# A nanobody against a DUF7662 domain-containing protein

A glutamate projects from a helix of the target, a DUF7662 domain-containing protein from Sphingomonadales, with hydrophobic side chains and a charged loop nearby. A nanobody is modelled over this site. Nothing here has been assayed: the structures and all effects on binding are computed.

Target sequence: MQEDQAMSKYQMLTQFLDEHRDDKVCMSFVSISELVEGGLPDSAFKHRPWWANRKDGSGSQNLAWQSVGWETKDVNMELDEVTFVRVSDPSPAKSATGAALSIAEAKAGLAANFGVPEDAIEIHIRG

Starting nanobody: EVQLVESGGGLVQAGGSLRLFCAASGFTFKNGAMAWLRQAPGKRREWVADIFSPGLTSYADSVKDRFTISRDNAKNTVSLQMNSLKPEDTAIYFCARRRRLGGRRDLSEDELYAYWGQGTQVTVSS

Structure prediction before any mutation:
């Protein structure tokens, strides 16, 4: 429940990184805060470890970037900036909200995975 | 069917301005990033600008401060305002829809986009 809410809060940051063309992007905390529902918490502005990557598949805010294959590299607390880098394969983060996926979202994901138009994906549900 | 249709290209004198438009249909426009790219004669296609769904923008160094990308989610359009045009801006300009990569790697530049328009010619004379 709390993990699901945290993932939803960061959805726009996740999408921004997943659509980004380069393998590296430096962003101000203010710009990131504009992508986060309700804004970044004070902890992000005050504590470098808030930006830490995790490898055990559990997490909260780190899933915003790690779920799509990105990691933080440099965190500059003086300039309020962080650099994201795209790494090889994303750590598989277990999402408790996978059951809430719409057909449109499923088609978009499958089309991206197989490199085909969304129109080429046909989903059948036996119910 | 997905369609991206560019317009607004033409011949313009150096120092002049043009505004390009791209009309999109066949997909949920507001949920993803749009881009402009260009291909000059004899050159590889190059990225010009992105606009992401929350409105953040990014520009190639060669066009920064001269070009402005914008979008209208109600009309499903993306625009590129091009000011202070130079002969080296001469190219076919393409509208494109960014692909959600899902963490995939080793993609070519062209594979970063899900859909492409057919392009509009911009020619800048000296």
């Amino acid at each position: 429940m709390q993990e699901d809410q945290a993932m939803s809060k960061y959805q726009m940051l996740t999408q921004f990184l997943d659509e980004h063309r380069d393998d590296k992007v430096c962003m101000s905390f203010v710009s990131i805060s504009e992508l986060v529902e309700g804004g970044l918490p004070d902890s992000a502005f005050k504590h470098r470890p808030w930006w830490a990557n995790r490898k055990d598949g559990s997490g909260s805010q780190n899933l915003a970037w790690q779920s799509v294959g990105w990691e933080t590299k440099d965190v500059n607390m003086e300039l309020d900036e962080v650099t994201f880098v795209r790494v090889s394969d994303p750590s598989p983060a277990k999402s408790a909200t996978g059951a809430a996926l719409s057909i449109a979202e499923a088609k978009a994901g499958l089309a991206a995975n197989f490199g085909v138009p969304e129109d080429a994906i046909e989903i059948h549900i036996r119910g | 069917e997905v369609q991206l249709v560019e317009s607004g290209g033409g011949l313009v004198q150096a120092g002049g301005s043009l505004r390009l438009f791209c009309a999109a249909s066949g997909f949920t426009f507001k949920n993803g990033a749009m881009a402009w790219l260009r291909q000059a004669p004899g050159k590889r296609r190059e990225w010009v600008a992105d606009i992401f769904s929350p409105g953040l923008t990014s520009y190639a160094d060669s066009v920064k401060d001269r070009f402005t990308i914008s979008r209208d989610n109600a009309k499903n359009t993306v625009s590129l305002q091009m000011n202070s045009l130079k002969p080296e801006d001469t190219a076919i300009y393409f509208c494109a829809r960014r692909r959600r990569l899902g963490g995939r790697r080793d993609l070519s530049e062209d594979e970063l986009y899900a859909y492409w328009g057919q392009g509009t010619q911009v020619t800048v004379s000296s």

Numbering runs sequentially along each chain and follows no antibody scheme. The glutamate is target Glu19, met by the binder's Ala33, Phe52, Arg98 and Arg100. The binder's CDR2 covers target Phe16 and Leu35, while CDR3 reaches target Asp18, Arg21 and Asp23. Each mutant is compared with its parent, the best design so far, and swaps always name binder residues.

## L101R and G102R

With L101R and G102R, the binder is predicted to hold the target much as before. These CDR3 positions hydrogen-bond to target Asp18 through their backbone, as arginines also can. Arg101 adds packing and a bond to the backbone of target Arg21, but approaches the like charge of target Arg86, which may cancel the gain. Neither swap is kept.

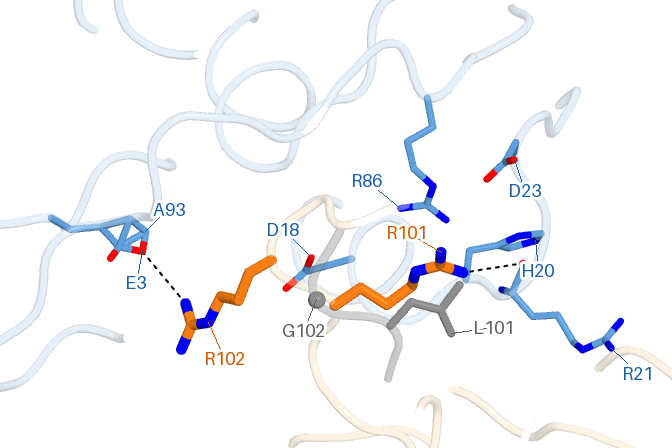
L101R and G102R near target Asp18, Arg21 and Arg86, with old side chains gray, new ones orange and target residues blue. In every panel, a dashed line is a polar contact in that particular model; only those that persist from model to model count as bonds in the text.

## N31H and R105D

Modelling places N31H with R105D far below the parent. In CDR1, the Asn31 backbone bonds to target Gln15. In CDR3, Arg105 forms a salt bridge with target Asp23 and bonds to the backbone of target Arg86 and Val87. The mutant cannot be placed reliably. An aspartate could repel Asp23, though either swap may be responsible.

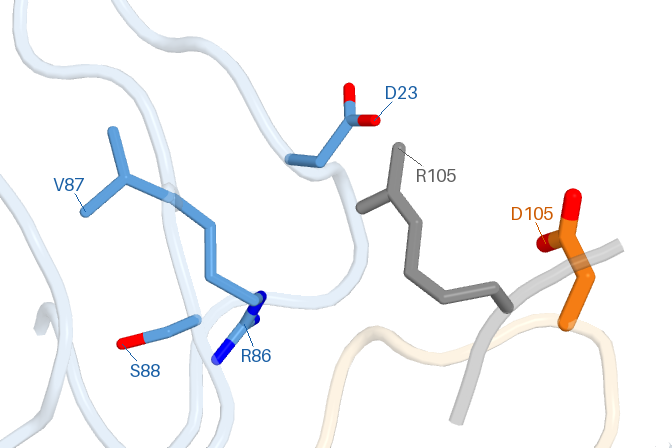
R105D with target Asp23, Arg86, Val87 and Ser88.

## R99Y

Here R99Y lowers predicted binding. Arg99 in CDR3 only grazes target Asp18 and Glu19, and the mutant has no dependable pose, so contacts do not explain the loss. A positive charge may help at a distance from these acids.

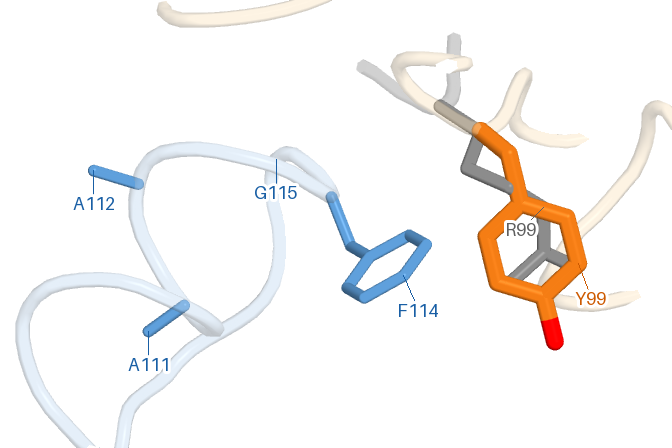
R99Y with target Ala111, Ala112, Phe114 and Gly115.

## G32H and R100W

The G32H and R100W mutant is expected to be less able to bind. Gly32 in CDR1 brushes target Gln15 and Glu19, against which CDR3's Arg100 rests. Bulky rings might crowd this helix, but the mutant's position is uncertain and the swaps cannot be separated.

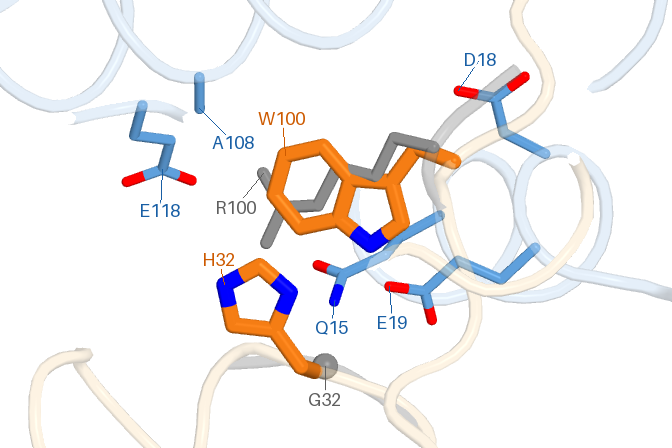
G32H and R100W laid onto the parent's pose, near target Gln15, Asp18 and Glu19.

## R98N and L112D

For R98N with L112D, the computed effect on binding is unfavorable. Both original CDR3 side chains lie against target Arg21, and Arg98 also bonds to the backbone of target Glu19. No trustworthy pose emerges. The shorter replacements may fail to reach, even though an acid near Arg21 looks attractive.

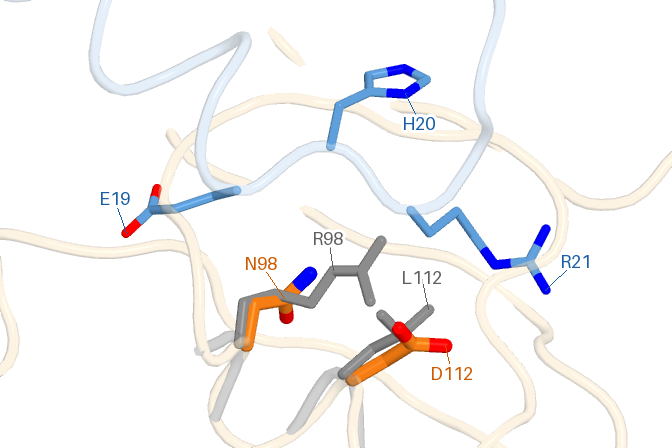
R98N and L112D laid onto the parent's pose, beside target Glu19, His20 and Arg21.

## R99H and L101W

With R99H and L101W, the binder is predicted to bind less avidly. In the parent's CDR3, Leu101 holds target Asp18 through its backbone, while the mutant's contacts are unresolved. As with R99Y, losing Arg99 accompanies a decline, although the large tryptophan could also disturb the loop.

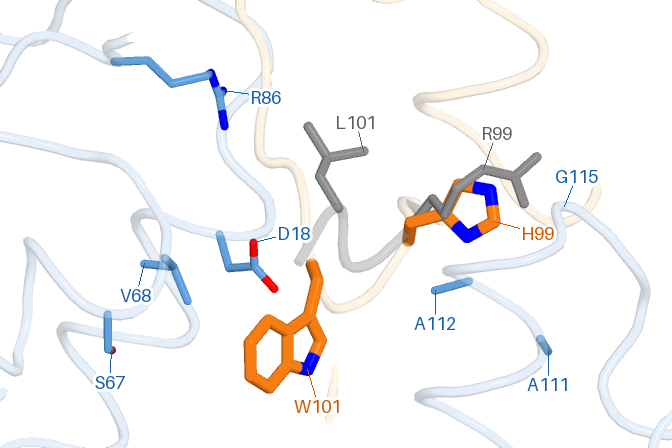
R99H and L101W laid onto the parent's pose, with target Asp18, Val68, Arg86 and Ala112.

## F52I and R105Y

The calculation puts F52I with R105Y far below the parent and finds no convincing pose. The swaps remove both the CDR2 ring lying against target Phe16, Glu19 and His20 and the CDR3 charge paired with target Asp23. Both mutants lacking Arg105 fall steeply, which suggests that it matters, but each carries a second swap.

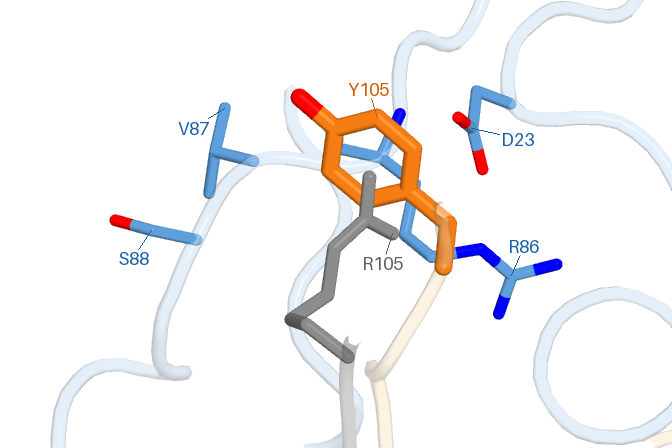
R105Y laid onto the parent's pose, with target Asp23, Arg86, Val87 and Ser88.

## P54V and R100P

Together, P54V and R100P lower modelled binding. In the parent, Pro54 of CDR2 touches target Leu35, and Arg100 of CDR3 touches target Gln15 and Glu19. Removing or adding a proline can reshape a loop, but this mutant's placement is too uncertain to show how.

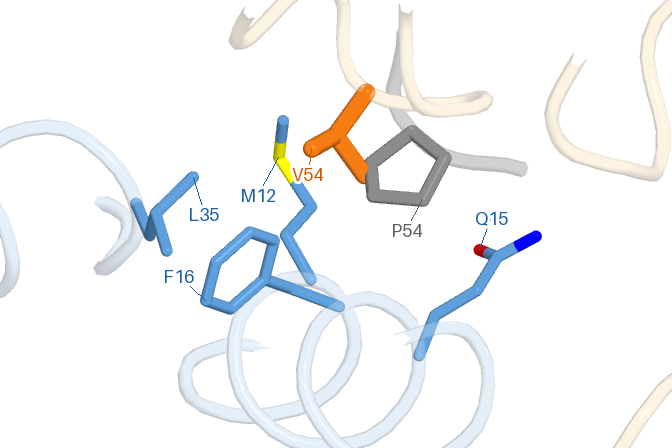
P54V with target Met12, Gln15, Phe16 and Leu35.

## R100P

R100P alone is expected to leave the binder about as able to bind. Pro100 gives up the arginine's packing and only skims target Asp18. Binder Leu101 loses its backbone-to-backbone bond with that aspartate, while binder Tyr113 gains a hydrogen bond to target Arg21. This tolerance points to P54V, alone or in combination, as the previous mutant's liability. The starting design remains the parent.

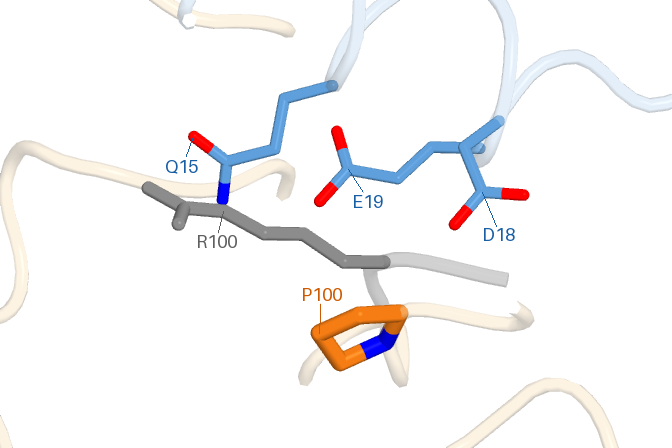
R100P beside target Gln15, Asp18 and Glu19.

## Y115R

The predicted effect of Y115R on binding is favorable. Neither residue at this CDR3 position makes steady contact with the target, so the benefit appears indirect. The pose shifts: binder Phe52 leaves target His20 and gains target Met12, Gln15 and Leu35, while binder Pro54 releases Leu35. A more hydrophobic seat for the ring may explain the gain. This mutant becomes the parent.

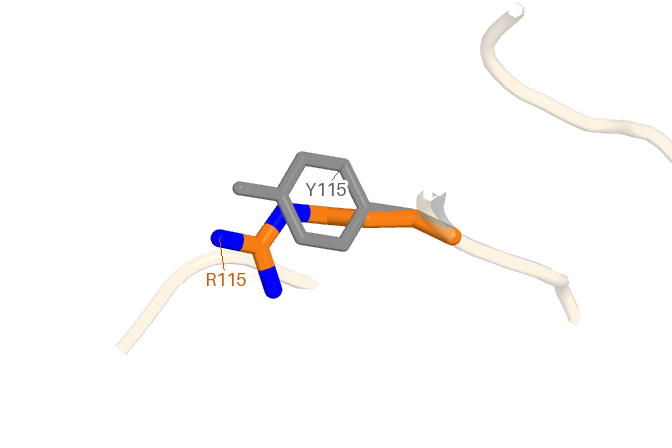
Y115R, with the old binder laid onto the new pose and no target residue near enough to draw.

## G103R and S108D

With G103R and S108D in CDR3, predicted binding stays about the same. The pose shifts, and Arg103 reaches beyond the glycine's faint contacts to lie against target Val68 and Pro90 and bond to the backbone of target Gln66, Pro90 and Ser91. Position 108 still has no steady partner. The new bonds may merely repay the cost of ordering a flexible side chain. Neither swap is kept.

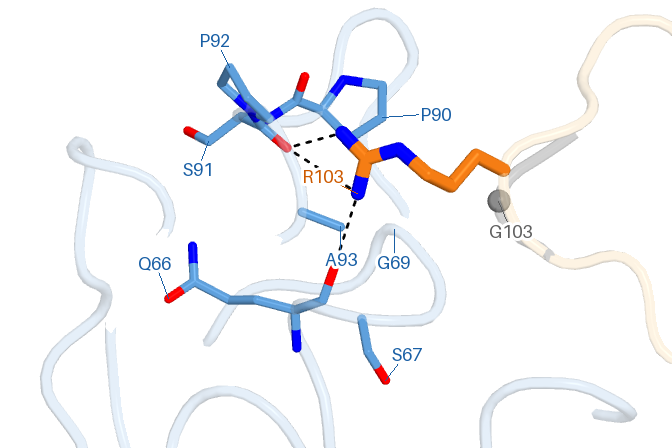
G103R near target Gln66, Pro90 and Ser91, with the old binder laid onto the new pose.

## A33F and G102R

Modelling ranks A33F with G102R far above the parent. Phe33 in CDR1 retains alanine's packing and backbone bond with target Glu19 and extends to target Phe16 and His20. Arg102 in CDR3 keeps glycine's backbone bond to target Asp18. The added aromatic packing is a plausible cause, since G102R brings no gain in its earlier pairing, but A33F is not tested alone. Both swaps join Y115R in the new parent.

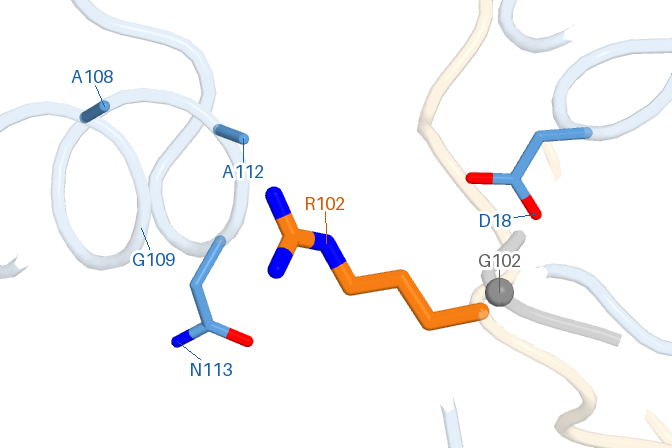
G102R near target Asp18, Ala112 and Asn113, with the old binder laid onto the new pose.

## F52W and L56V

Here F52W and L56V sharply lower predicted binding. In CDR2, Trp52 keeps target Gln15, Phe16 and Leu35 but loses Met12, and the shorter Val56 keeps target Phe16 but loses Leu35. The backbone-to-backbone bond between binder Leu101 and target Asp18 also disappears. Both replacements are hydrophobic, so the patch seems sensitive to shape.

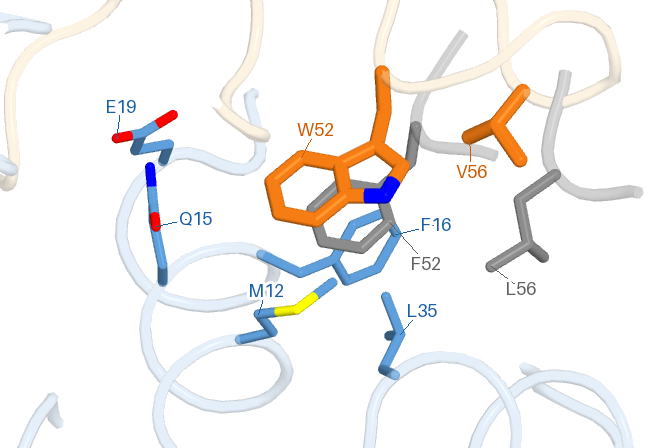
F52W and L56V with target Met12, Gln15, Phe16 and Leu35.

## L101R

The L101R mutant is expected to bind about as well as the parent. Arg101 preserves CDR3's backbone-to-backbone bond with target Asp18, though the other bond to that residue goes. It also leans on target Arg86, where repulsion may again offset packing. Leucine stays.

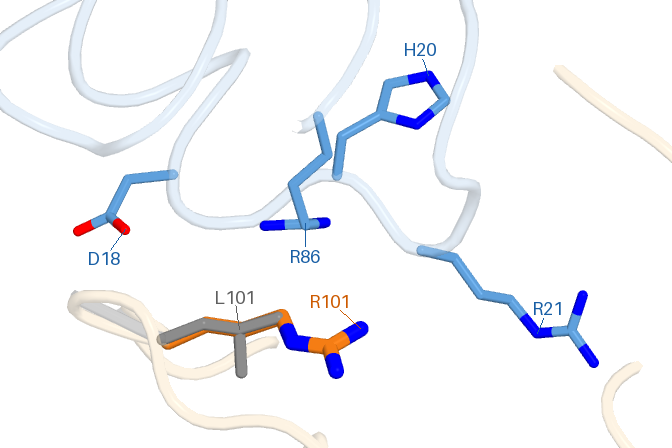
L101R with target Asp18, His20, Arg21 and Arg86.

## R100Y and E109T

For R100Y with E109T, the computed effect is strongly unfavorable. In this parent's CDR3, Arg100 forms a salt bridge with target Asp18, and Glu109 forms one with target Arg21. Tyr100 merely rests on Asp18, and Thr109 has no lasting contact. The pose shifts, and binder Leu101 loses its bonds to Asp18. The tolerance of R100P casts suspicion on E109T, but that result comes from a parent without the Arg100 bridge.

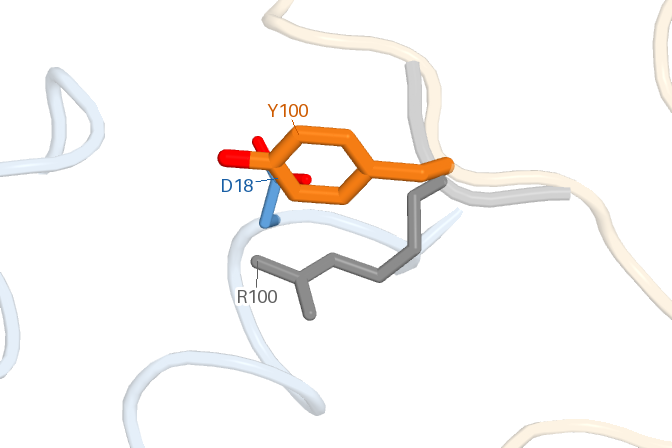
R100Y beside target Asp18, with the old binder laid onto the new pose.

## F33R and L112Q

With F33R and L112Q, the binder is predicted to bind far less avidly. Arg33 in CDR1 adds hydrogen bonds to target His20 and the backbone of target Phe16 and Glu19, but loses the ring's packing against His20. Gln112 in CDR3 gives up leucine's contact with target Arg21. The polar bonds apparently cannot replace the nonpolar packing, though each swap's share is unknown. The parent stands.

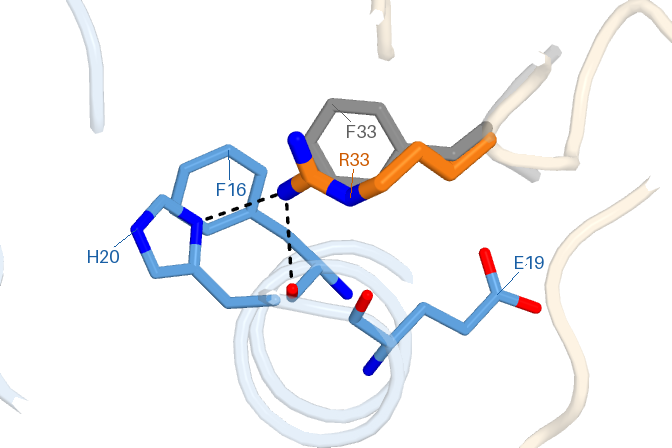
F33R with target Phe16, Glu19 and His20.

## What the target wants

The best design carries A33F, G102R and Y115R. Its predicted binding is far better than the starting design's, and its interface is modelled with moderate confidence.

Final nanobody: EVQLVESGGGLVQAGGSLRLFCAASGFTFKNGFMAWLRQAPGKRREWVADIFSPGLTSYADSVKDRFTISRDNAKNTVSLQMNSLKPEDTAIYFCARRRRLRGRRDLSEDELYARWGQGTQVTVSS

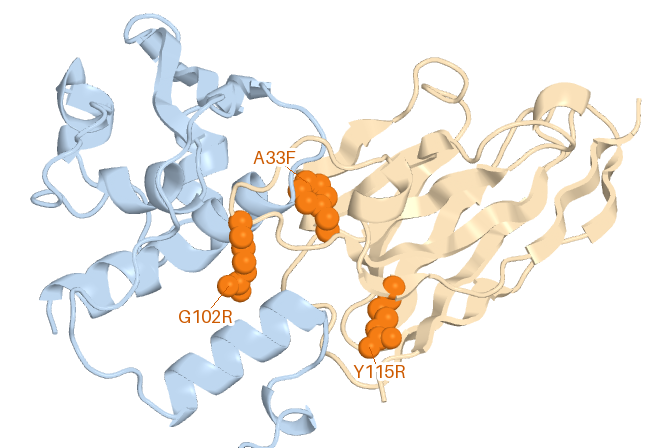
The final complex, with the target pale blue, the binder pale orange and the side chains from A33F, G102R and Y115R as orange spheres.

The predictions favor a closely fitted nonpolar cover for target Phe16 and its neighbors Met12, His20 and Leu35, supplied by phenylalanines at binder positions 33 and 52 and leucine at 56. Around it they favor complementary charges: binder Arg97 with target Glu19, binder Arg100 with target Asp18, and binder Glu109 with target Arg21, which also rests against binder Trp47 and Leu112.

Binder Arg98 and Arg105 bond to the target's backbone and appear worth keeping. Binder positions 101 and 102 hold target Asp18 through their own backbone and tolerate arginine. Arginine is also preferred to tyrosine at binder positions 99 and 115, despite little direct contact.

The predictions weigh against mutants that resize the CDR2 hydrophobic residues, make positions 33 and 112 polar, or remove salt bridges, although these lessons rest on paired swaps. Extra hydrogen bonds alone are no assurance of better predicted binding.